# Designing a nanobody against the FAD assembly factor SdhE

The target is SdhE from Piscirickettsiaceae: MQIPDSSLSPFDIWRKRTLFACKRGNIETELLLLAFIQQLNPITNDQQRLIDAFLNENEQDLFHWLIKPIKSPRLAHHSQAPQNYHGLISEIQQVYLKIQ

The starting binder is a 116-residue nanobody: EVKLVESGGGLVQPGGSLRLSCAASGSISSFLAIGWYRQTPGKQRDLVADIRGGVMINYGDSVKGRFTISRDNTKNTVYLQMNSLKPEDTAVYYCYGISVGFIRYWGQGTQVTVSS

Here is the predicted structure of the unmutated complex.
């Protein structure tokens, strides 16, 4: 077993910071976001910026986009989310389905 | 059914230490969050410490620097090391977890009393 290089990749640095950025008042939203970020494979800088912007959205919007559709599927739709987040929202929700 | 069982509570003098244990009947790696709350009579339960997403450790302000949460996956146990105990740490300490599906679990609690 080789000792890993002590330097962190730019992605690893971004991921560590982003895990802290997942903290918020709604714990279900926080836990889902943590699970998503923790299992994420390296992504492009553009994708990182999209996630950064998403995490800066207000907590009520994030709850309605991410959590409410899981808990109340009949009310689930993406009409309120900006279109550029639709793919990201789907990926995050798939992490929830996978951990069930 | 997952069950959380606390142990290690007791009477200790100010400045003393205790280590609480929380044994889970299922795998603790399946918990999205696991940790400790405490409650004094007439008050709501307050966060003491938890581990979220397996990696994010949070402490209540009044215990930061004095208490340490840790886990041992091979023993399916979460620990709370409490150092420099103060009378205001007197409370019932509850193990608490959120599992997949956002199901919430509470232990029965263990009494910690810090008194001369």
């Amino acid at each position: 077993m080789q000792i890993p290089d002590s330097s962190l990749s730019p992605f690893d640095i971004w991921r560590k910071r982003t895990l802290f950025a997942c903290k918020r008042g709604n714990i279900e939203t926080e836990l889902l976001l943590l699970a998503f970020i923790q299992q994420l494979n390296p992504i492009t800088n553009d994708q990182q910026r999209l996630i950064d912007a998403f995490l800066n959205e207000n907590e009520q919007d994030l709850f309605h986009w991410l959590i409410k559709p899981i808990k109340s599927p009949r009310l689930a739709h993406h009409s309120q989310a900006p279109q550029n987040y639709h793919g990201l929202i789907s990926e995050i929700q798939q992490v929830y389905l996978k951990i069930q | 059914e997952v069950k959380l069982v606390e142990s290690g509570g007791g009477l200790v003098q100010p400045g003393g230490s205790l280590r609480l244990s929380c044994a889970a009947s299922g795998s603790i790696s399946s918990f999205l969050a696991i940790g400790w709350y405490r409650q004094t009579p007439g008050k709501q339960r307050d966060l003491v410490a938890d581990i979220r997403g397996g990696v994010m450790i949070n402490y209540g302000d009044s215990v930061k620097g004095r208490f340490t949460i840790s886990r041992d996956n091979t023993k399916n146990t979460v620990y709370l090391q409490m150092n420099s105990l103060k009378p205001e740490d007197t409370a019932v300490y509850y193990c608490y977890g959120i599992s997949v599906g956002f199901i919430r679990y509470w232990g029965q609690g263990t009494q910690v009393t810090v008194s001369s």

The site is largely helical. Target I27, L31 and L34 form a hydrophobic surface, with acidic E28 and E30 alongside. At the start, binder L32 and A33 in CDR1 rest on target L31. In CDR2, R52 forms a salt bridge with target E30, while in CDR3, I98 lies against target I27 and L31. Numbering is sequential along each chain and follows no antibody scheme.

All structures and binding effects here are inferred by computation, not observed. Each candidate makes changes to the binder and is compared with the running best.

## G101D

G101D is predicted to weaken binding greatly. Binder G101, in CDR3, only grazes target Y96, and with aspartate there the model finds no reliable pose. So small a contact does not explain the result, though the loop may need glycine's flexibility or tolerate a charge poorly. The starting design remains the running best.

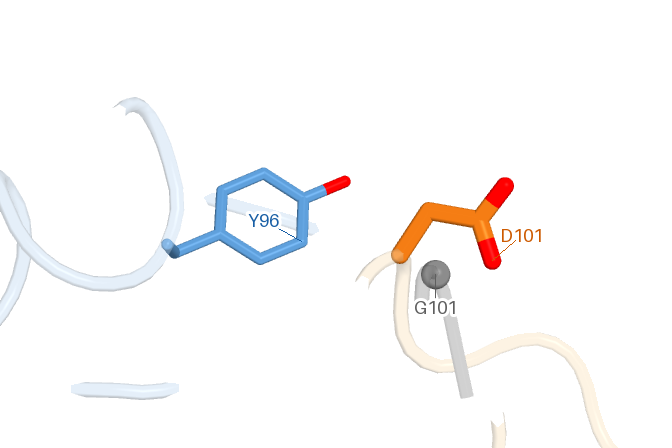
G101D near target Y96, with the old side chain in gray, the new one in orange and target residues in blue. The close-ups each come from a single predicted structure, whose polar contacts are dashed; the text counts only contacts that most of the models share.

## L32R/M56L/R104Y

L32R/M56L/R104Y is predicted to bind more tightly. In CDR1, arginine lies against target L31, as leucine did. In CDR2, the leucine at 56 keeps methionine's contacts with target F20 and L34 but exchanges L19 for K23. In CDR3, a tyrosine hydrogen bond replaces the salt bridge to target E28. This comparison cannot divide the credit, and all three changes enter the running best.

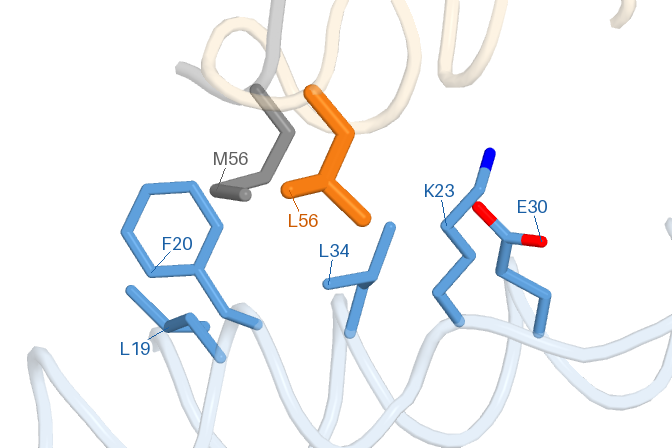
M56L beside target L19, F20, K23, E30 and L34.

## Y104R

With Y104R, which restores the original residue, predicted affinity decreases. The hydrogen bond to target E28 goes and the salt bridge does not return, leaving arginine just brushing target I27. Binder F102 also trades target E28 and I67 for L31, L32 and I99. Tyrosine is therefore favored in this background, perhaps because it helps seat CDR3, and it stays.

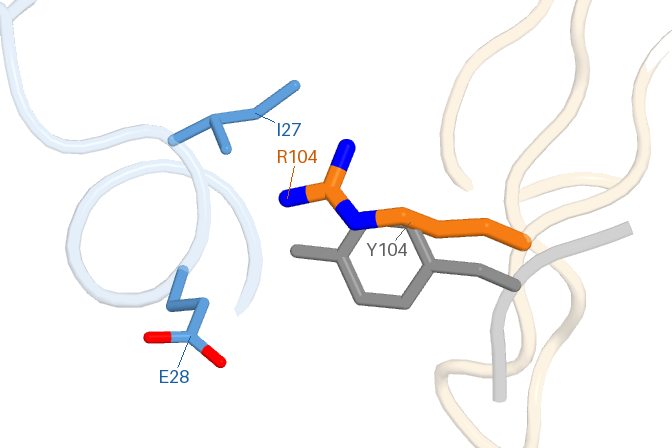
Y104R near target I27 and E28.

## R32F

The predicted effect of R32F is negative. Phenylalanine keeps arginine's contact with target L31 and adds target A35 and I99, so a wider hydrophobic contact is not enough. Arginine's flexibility or charge may suit this part of CDR1 better, although the contacts do not show why. R32 is retained.

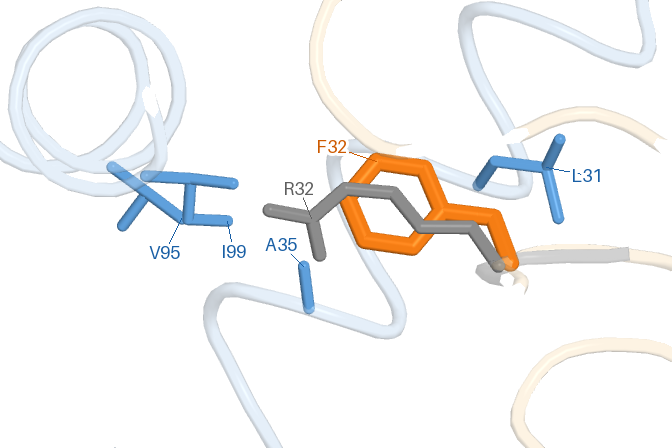
R32F among target L31, A35, V95 and I99.

## D50V

D50V is predicted to bind much more weakly and is set aside. Binder D50, in CDR2, hardly reaches target I27. Valine might seem a natural partner for isoleucine, yet the complex can no longer be modelled with confidence. The aspartate may support the binder's own loop structure, a role its target contacts would not reveal.

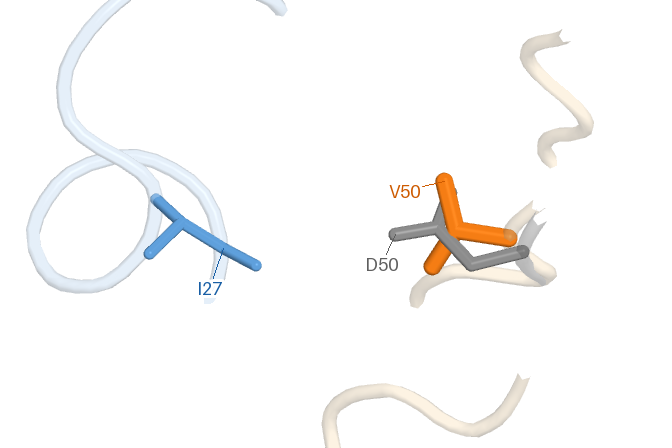
D50V near target I27, with the variant laid onto the earlier design's pose.

## I98M

Predicted affinity decreases sharply with I98M. Binder I98 sits against target I27 and L31, and methionine leaves no dependable pose. Both residues are hydrophobic, so shape is the likely issue: a compact, branched side chain may fit where a longer, flexible one does not. Isoleucine stays.

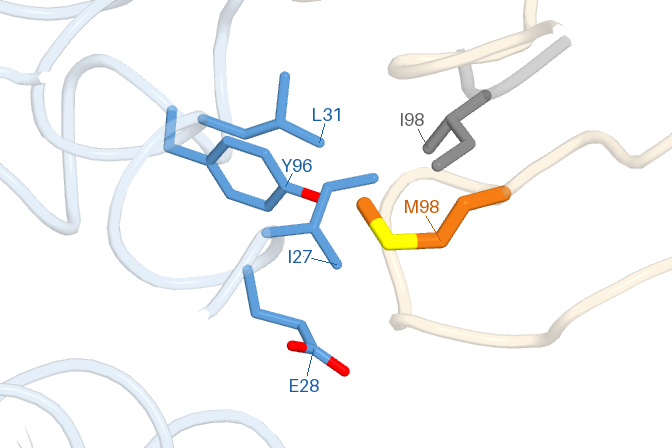
I98M beside target I27, E28, L31 and Y96.

## N58V/V100L/Y104N

N58V/V100L/Y104N is predicted to bind far worse and is dropped. Binder N58 in CDR2 and V100 in CDR3 only skim target K23 and Y96, respectively, whereas Y104 hydrogen-bonds to target E28. The candidate has no reliable pose. Asparagine may be too short to replace tyrosine, but the other changes could also be responsible.

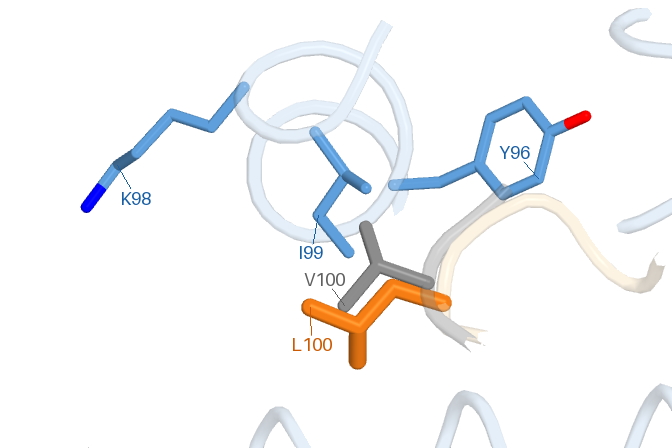
V100L near target Y96, K98 and I99.

## V100T/F102Y

For V100T/F102Y, the predicted effect is strongly negative. Binder V100 has marginal contact with target Y96, while F102 rests against target E28, I67 and Y96. Each change introduces a hydroxyl, and together they leave the binder's placement uncertain. Burying a hydroxyl without a partner is costly, which could apply to either position. Neither change is kept.

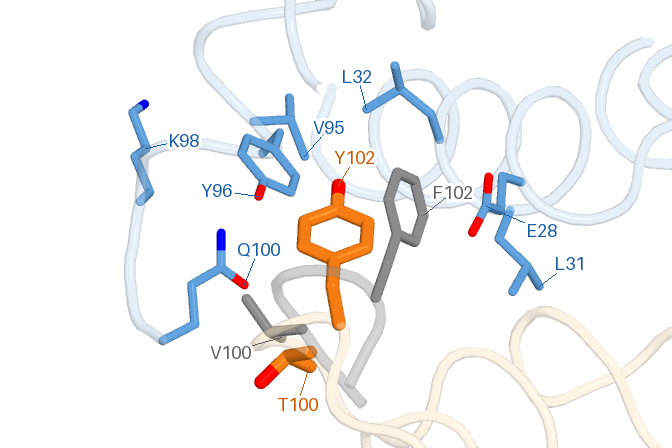
V100T/F102Y laid onto the earlier design's pose, near target E28, L31, L32, V95, Y96, K98 and Q100.

## N58D/Y104N

N58D/Y104N is predicted to weaken binding substantially. Aspartate could in principle pair with target K23, which binder N58 grazes, but no credible pose emerges. The tyrosine that bonded to target E28 is again replaced by asparagine. This repetition casts suspicion on Y104N without isolating it, and the running best stands.

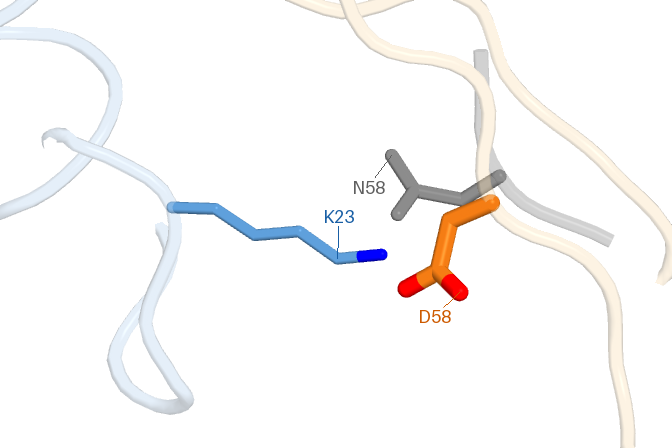
N58D near target K23.

## G53Q/G101D

G53Q/G101D is predicted to bind much worse. In CDR2, glutamine keeps glycine's backbone hydrogen bond to target Q38, adds a side-chain bond to it, and meets target L31, L34 and A35. Binder D101 bonds to target Q100, where glycine only brushed target Y96. However, the pose shifts and binder F102 loses target I67.

G101D was already unfavorable alone, so it is the likelier cause. New contacts need not compensate for a displaced interface, and both changes are discarded.

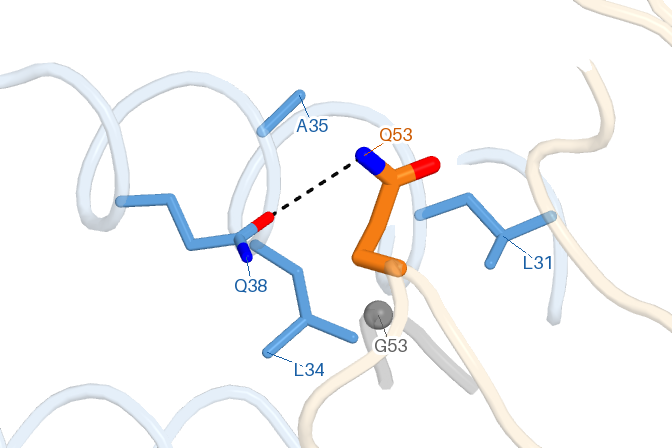
G53Q beside target L31, L34, A35 and Q38.

## F102M

F102M is predicted to bind more weakly. Methionine keeps target Y96 and picks up L31, but gives up phenylalanine's contacts with E28 and I67. Binder Y104 also loses its hydrogen bond to target E28. As with Y104R, changing one of these CDR3 residues disturbs the other, suggesting that they settle together. The change is not adopted.

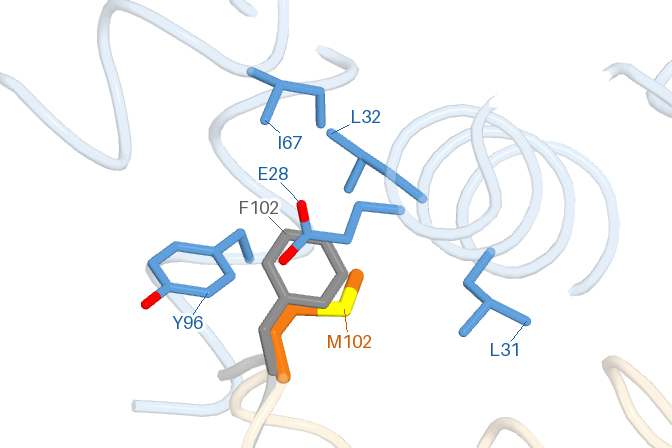
F102M among target E28, L31, L32, I67 and Y96.

## R32L/N58I

Predicted affinity decreases with R32L/N58I. Leucine touches target L31 just as arginine does, and isoleucine makes fuller contact with target K23 than asparagine did. These contacts offer no clear explanation. The result agrees with a preference for arginine at binder position 32, though N58I may contribute. The running best is unchanged.

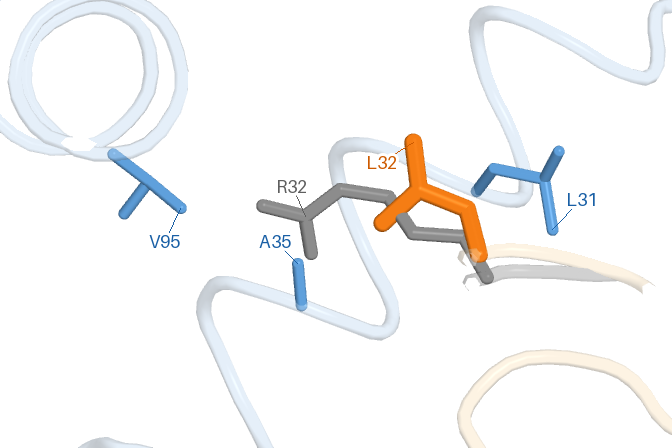
R32L near target L31, A35 and V95.

## L56G/Y96R/Y104F

L56G/Y96R/Y104F has a large negative predicted effect and is dropped. Glycine removes the side chain lying against target F20, K23 and L34. Arginine puts a charge at the binder's own Y96, at the base of CDR3, which just reaches target I27. Phenylalanine lacks the hydroxyl that bonded to target E28. With no trustworthy pose, these possible costs cannot be separated.

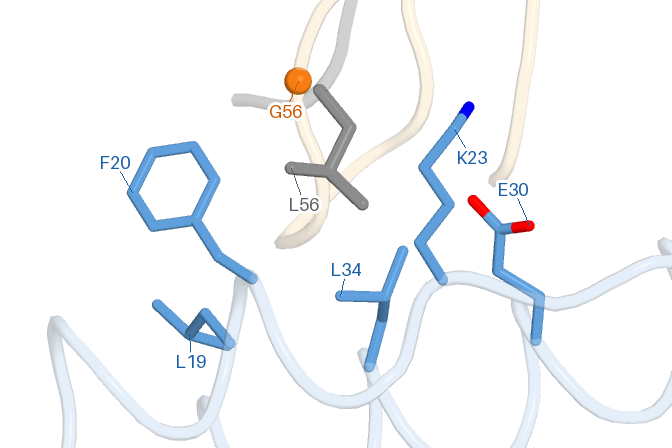
L56G laid onto the earlier design's pose, beside target L19, F20, K23, E30 and L34.

## G53V/F102L

G53V/F102L is predicted to strengthen binding. At binder position 53, the backbone hydrogen bond to target Q38 gives way to valine packing against target L31, L34 and A35, a good chemical match. At 102, leucine keeps target E28, I67 and Y96 and also reaches I70 and K71. Its branched shape may fit here better than phenylalanine's ring or methionine's chain.

Elsewhere, binder R32 now touches target I99 and hydrogen-bonds to its backbone. Binder V55 meets target Q38, while L56 loses target F20 and K23. Neither change is tested alone, and the pair becomes part of the running best.

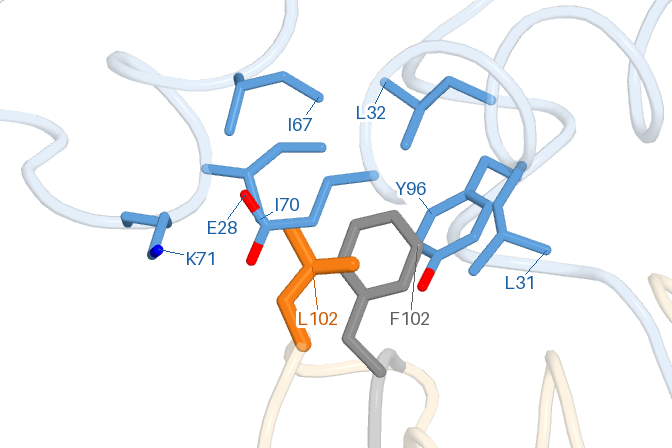
F102L among target E28, L31, L32, I67, I70, K71 and Y96.

## R52F/L56W

R52F/L56W is predicted to bind far more weakly. Binder R52 lies along target I27, L31 and L34 and forms a salt bridge with E30, which phenylalanine cannot do. Tryptophan adds considerable bulk where binder L56 touches target L34. No reliable pose results, possibly through the lost charge pair, crowding or both. Neither change is carried forward.

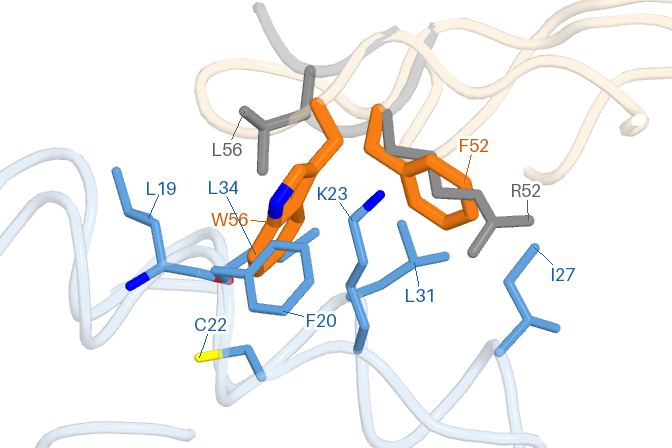
R52F/L56W laid onto the earlier design's pose, near target L19, F20, C22, K23, I27, L31 and L34.

## L56F

With L56F, predicted affinity increases. Leucine was touching only target L34, whereas phenylalanine spans L19, L34 and Q38. Binder V53 loses target L34 and V55 loses target Q38, so the ring appears to take over from its neighbors. Its broad face probably covers this mostly hydrophobic patch better. This single change joins the running best.

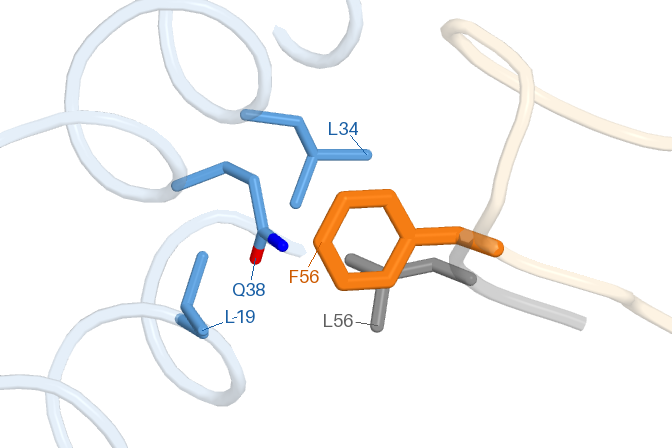
L56F against target L19, L34 and Q38.

## V53A/F56S/Y104K

The predicted effect of V53A/F56S/Y104K is strongly negative. Alanine shortens the side chain on target L31 and A35, and serine removes the ring from target L19, L34 and Q38. Lysine replaces a tyrosine that now packs against target E28. Although that offers a possible charge pair, the pose becomes uncertain. Lost hydrophobic coverage is a plausible cause, and the running best holds.

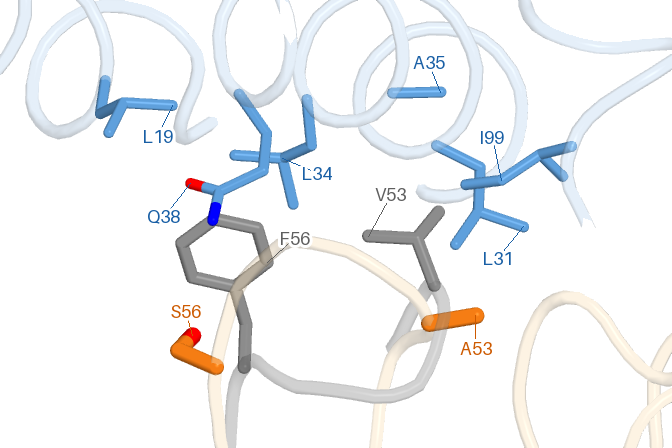
V53A/F56S laid onto the earlier design's pose, near target L19, L31, L34, A35, Q38 and I99.

## G101L/Y104F

G101L/Y104F is predicted to bind far worse and is set aside. Binder G101 now grazes target I70, and Y104 rests on target E28. The candidate cannot be placed confidently. Every replacement of G101 has accompanied a large predicted loss, hinting that the loop needs glycine, but removing the tyrosine hydroxyl may matter too.

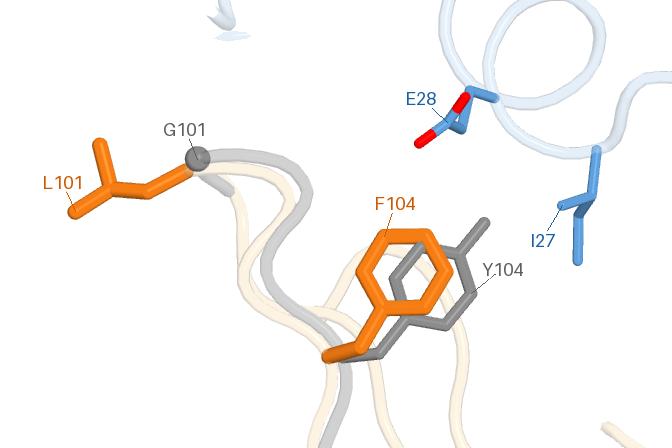
G101L/Y104F near target I27 and E28.

## The resulting design and what the target favors

The best design overall is the L56F candidate: EVKLVESGGGLVQPGGSLRLSCAASGSISSFRAIGWYRQTPGKQRDLVADIRVGVFINYGDSVKGRFTISRDNTKNTVYLQMNSLKPEDTAVYYCYGISVGLIYYWGQGTQVTVSS

Relative to the start, it carries L32R/G53V/M56F/F102L/R104Y. It is predicted to bind far more tightly, and its interface is modelled with confidence.

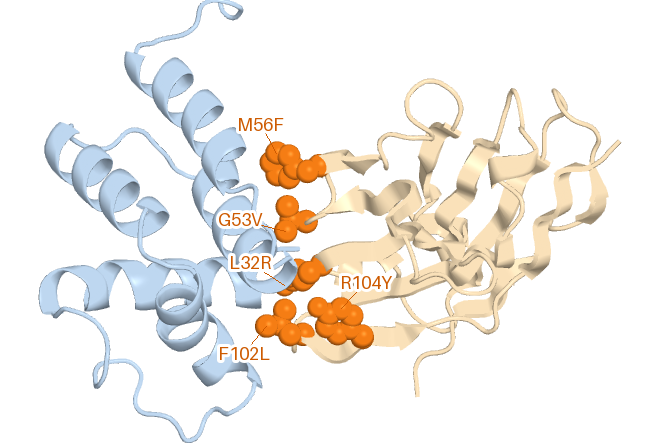
The whole final complex, with the target in pale blue, the binder in pale orange and side chains that differ from the start as orange spheres.

The predictions favor well-fitted hydrophobic side chains around target I27, L31 and L34. Binder A33, V53 and I98 cover target L31, and I98 also meets I27. An aromatic F56 bridges target L19, L34 and Q38. Branched L102 reaches target E28, I67, I70, K71 and Y96, although its benefit is seen only together with V53.

Polar contacts border this core. Binder R52 pairs with target E30, and R32 hydrogen-bonds to the backbone of target Y96, L97 and I99. Binder S99 and V100 add backbone hydrogen bonds to target Y96. Beside target E28, the predictions prefer tyrosine to arginine at binder position 104, despite the appeal of opposite charges.

The clearest changes to avoid, each predicted to weaken binding on its own, are R32F, D50V, I98M, G101D, F102M and Y104R. Small side chains at binder position 56 and the loss of R52 also look unfavorable, though only in combinations. Overall, the predictions favor filling the hydrophobic surface with the right shapes while preserving residues such as binder D50 and G101, which hardly touch the target but may hold the loops in place.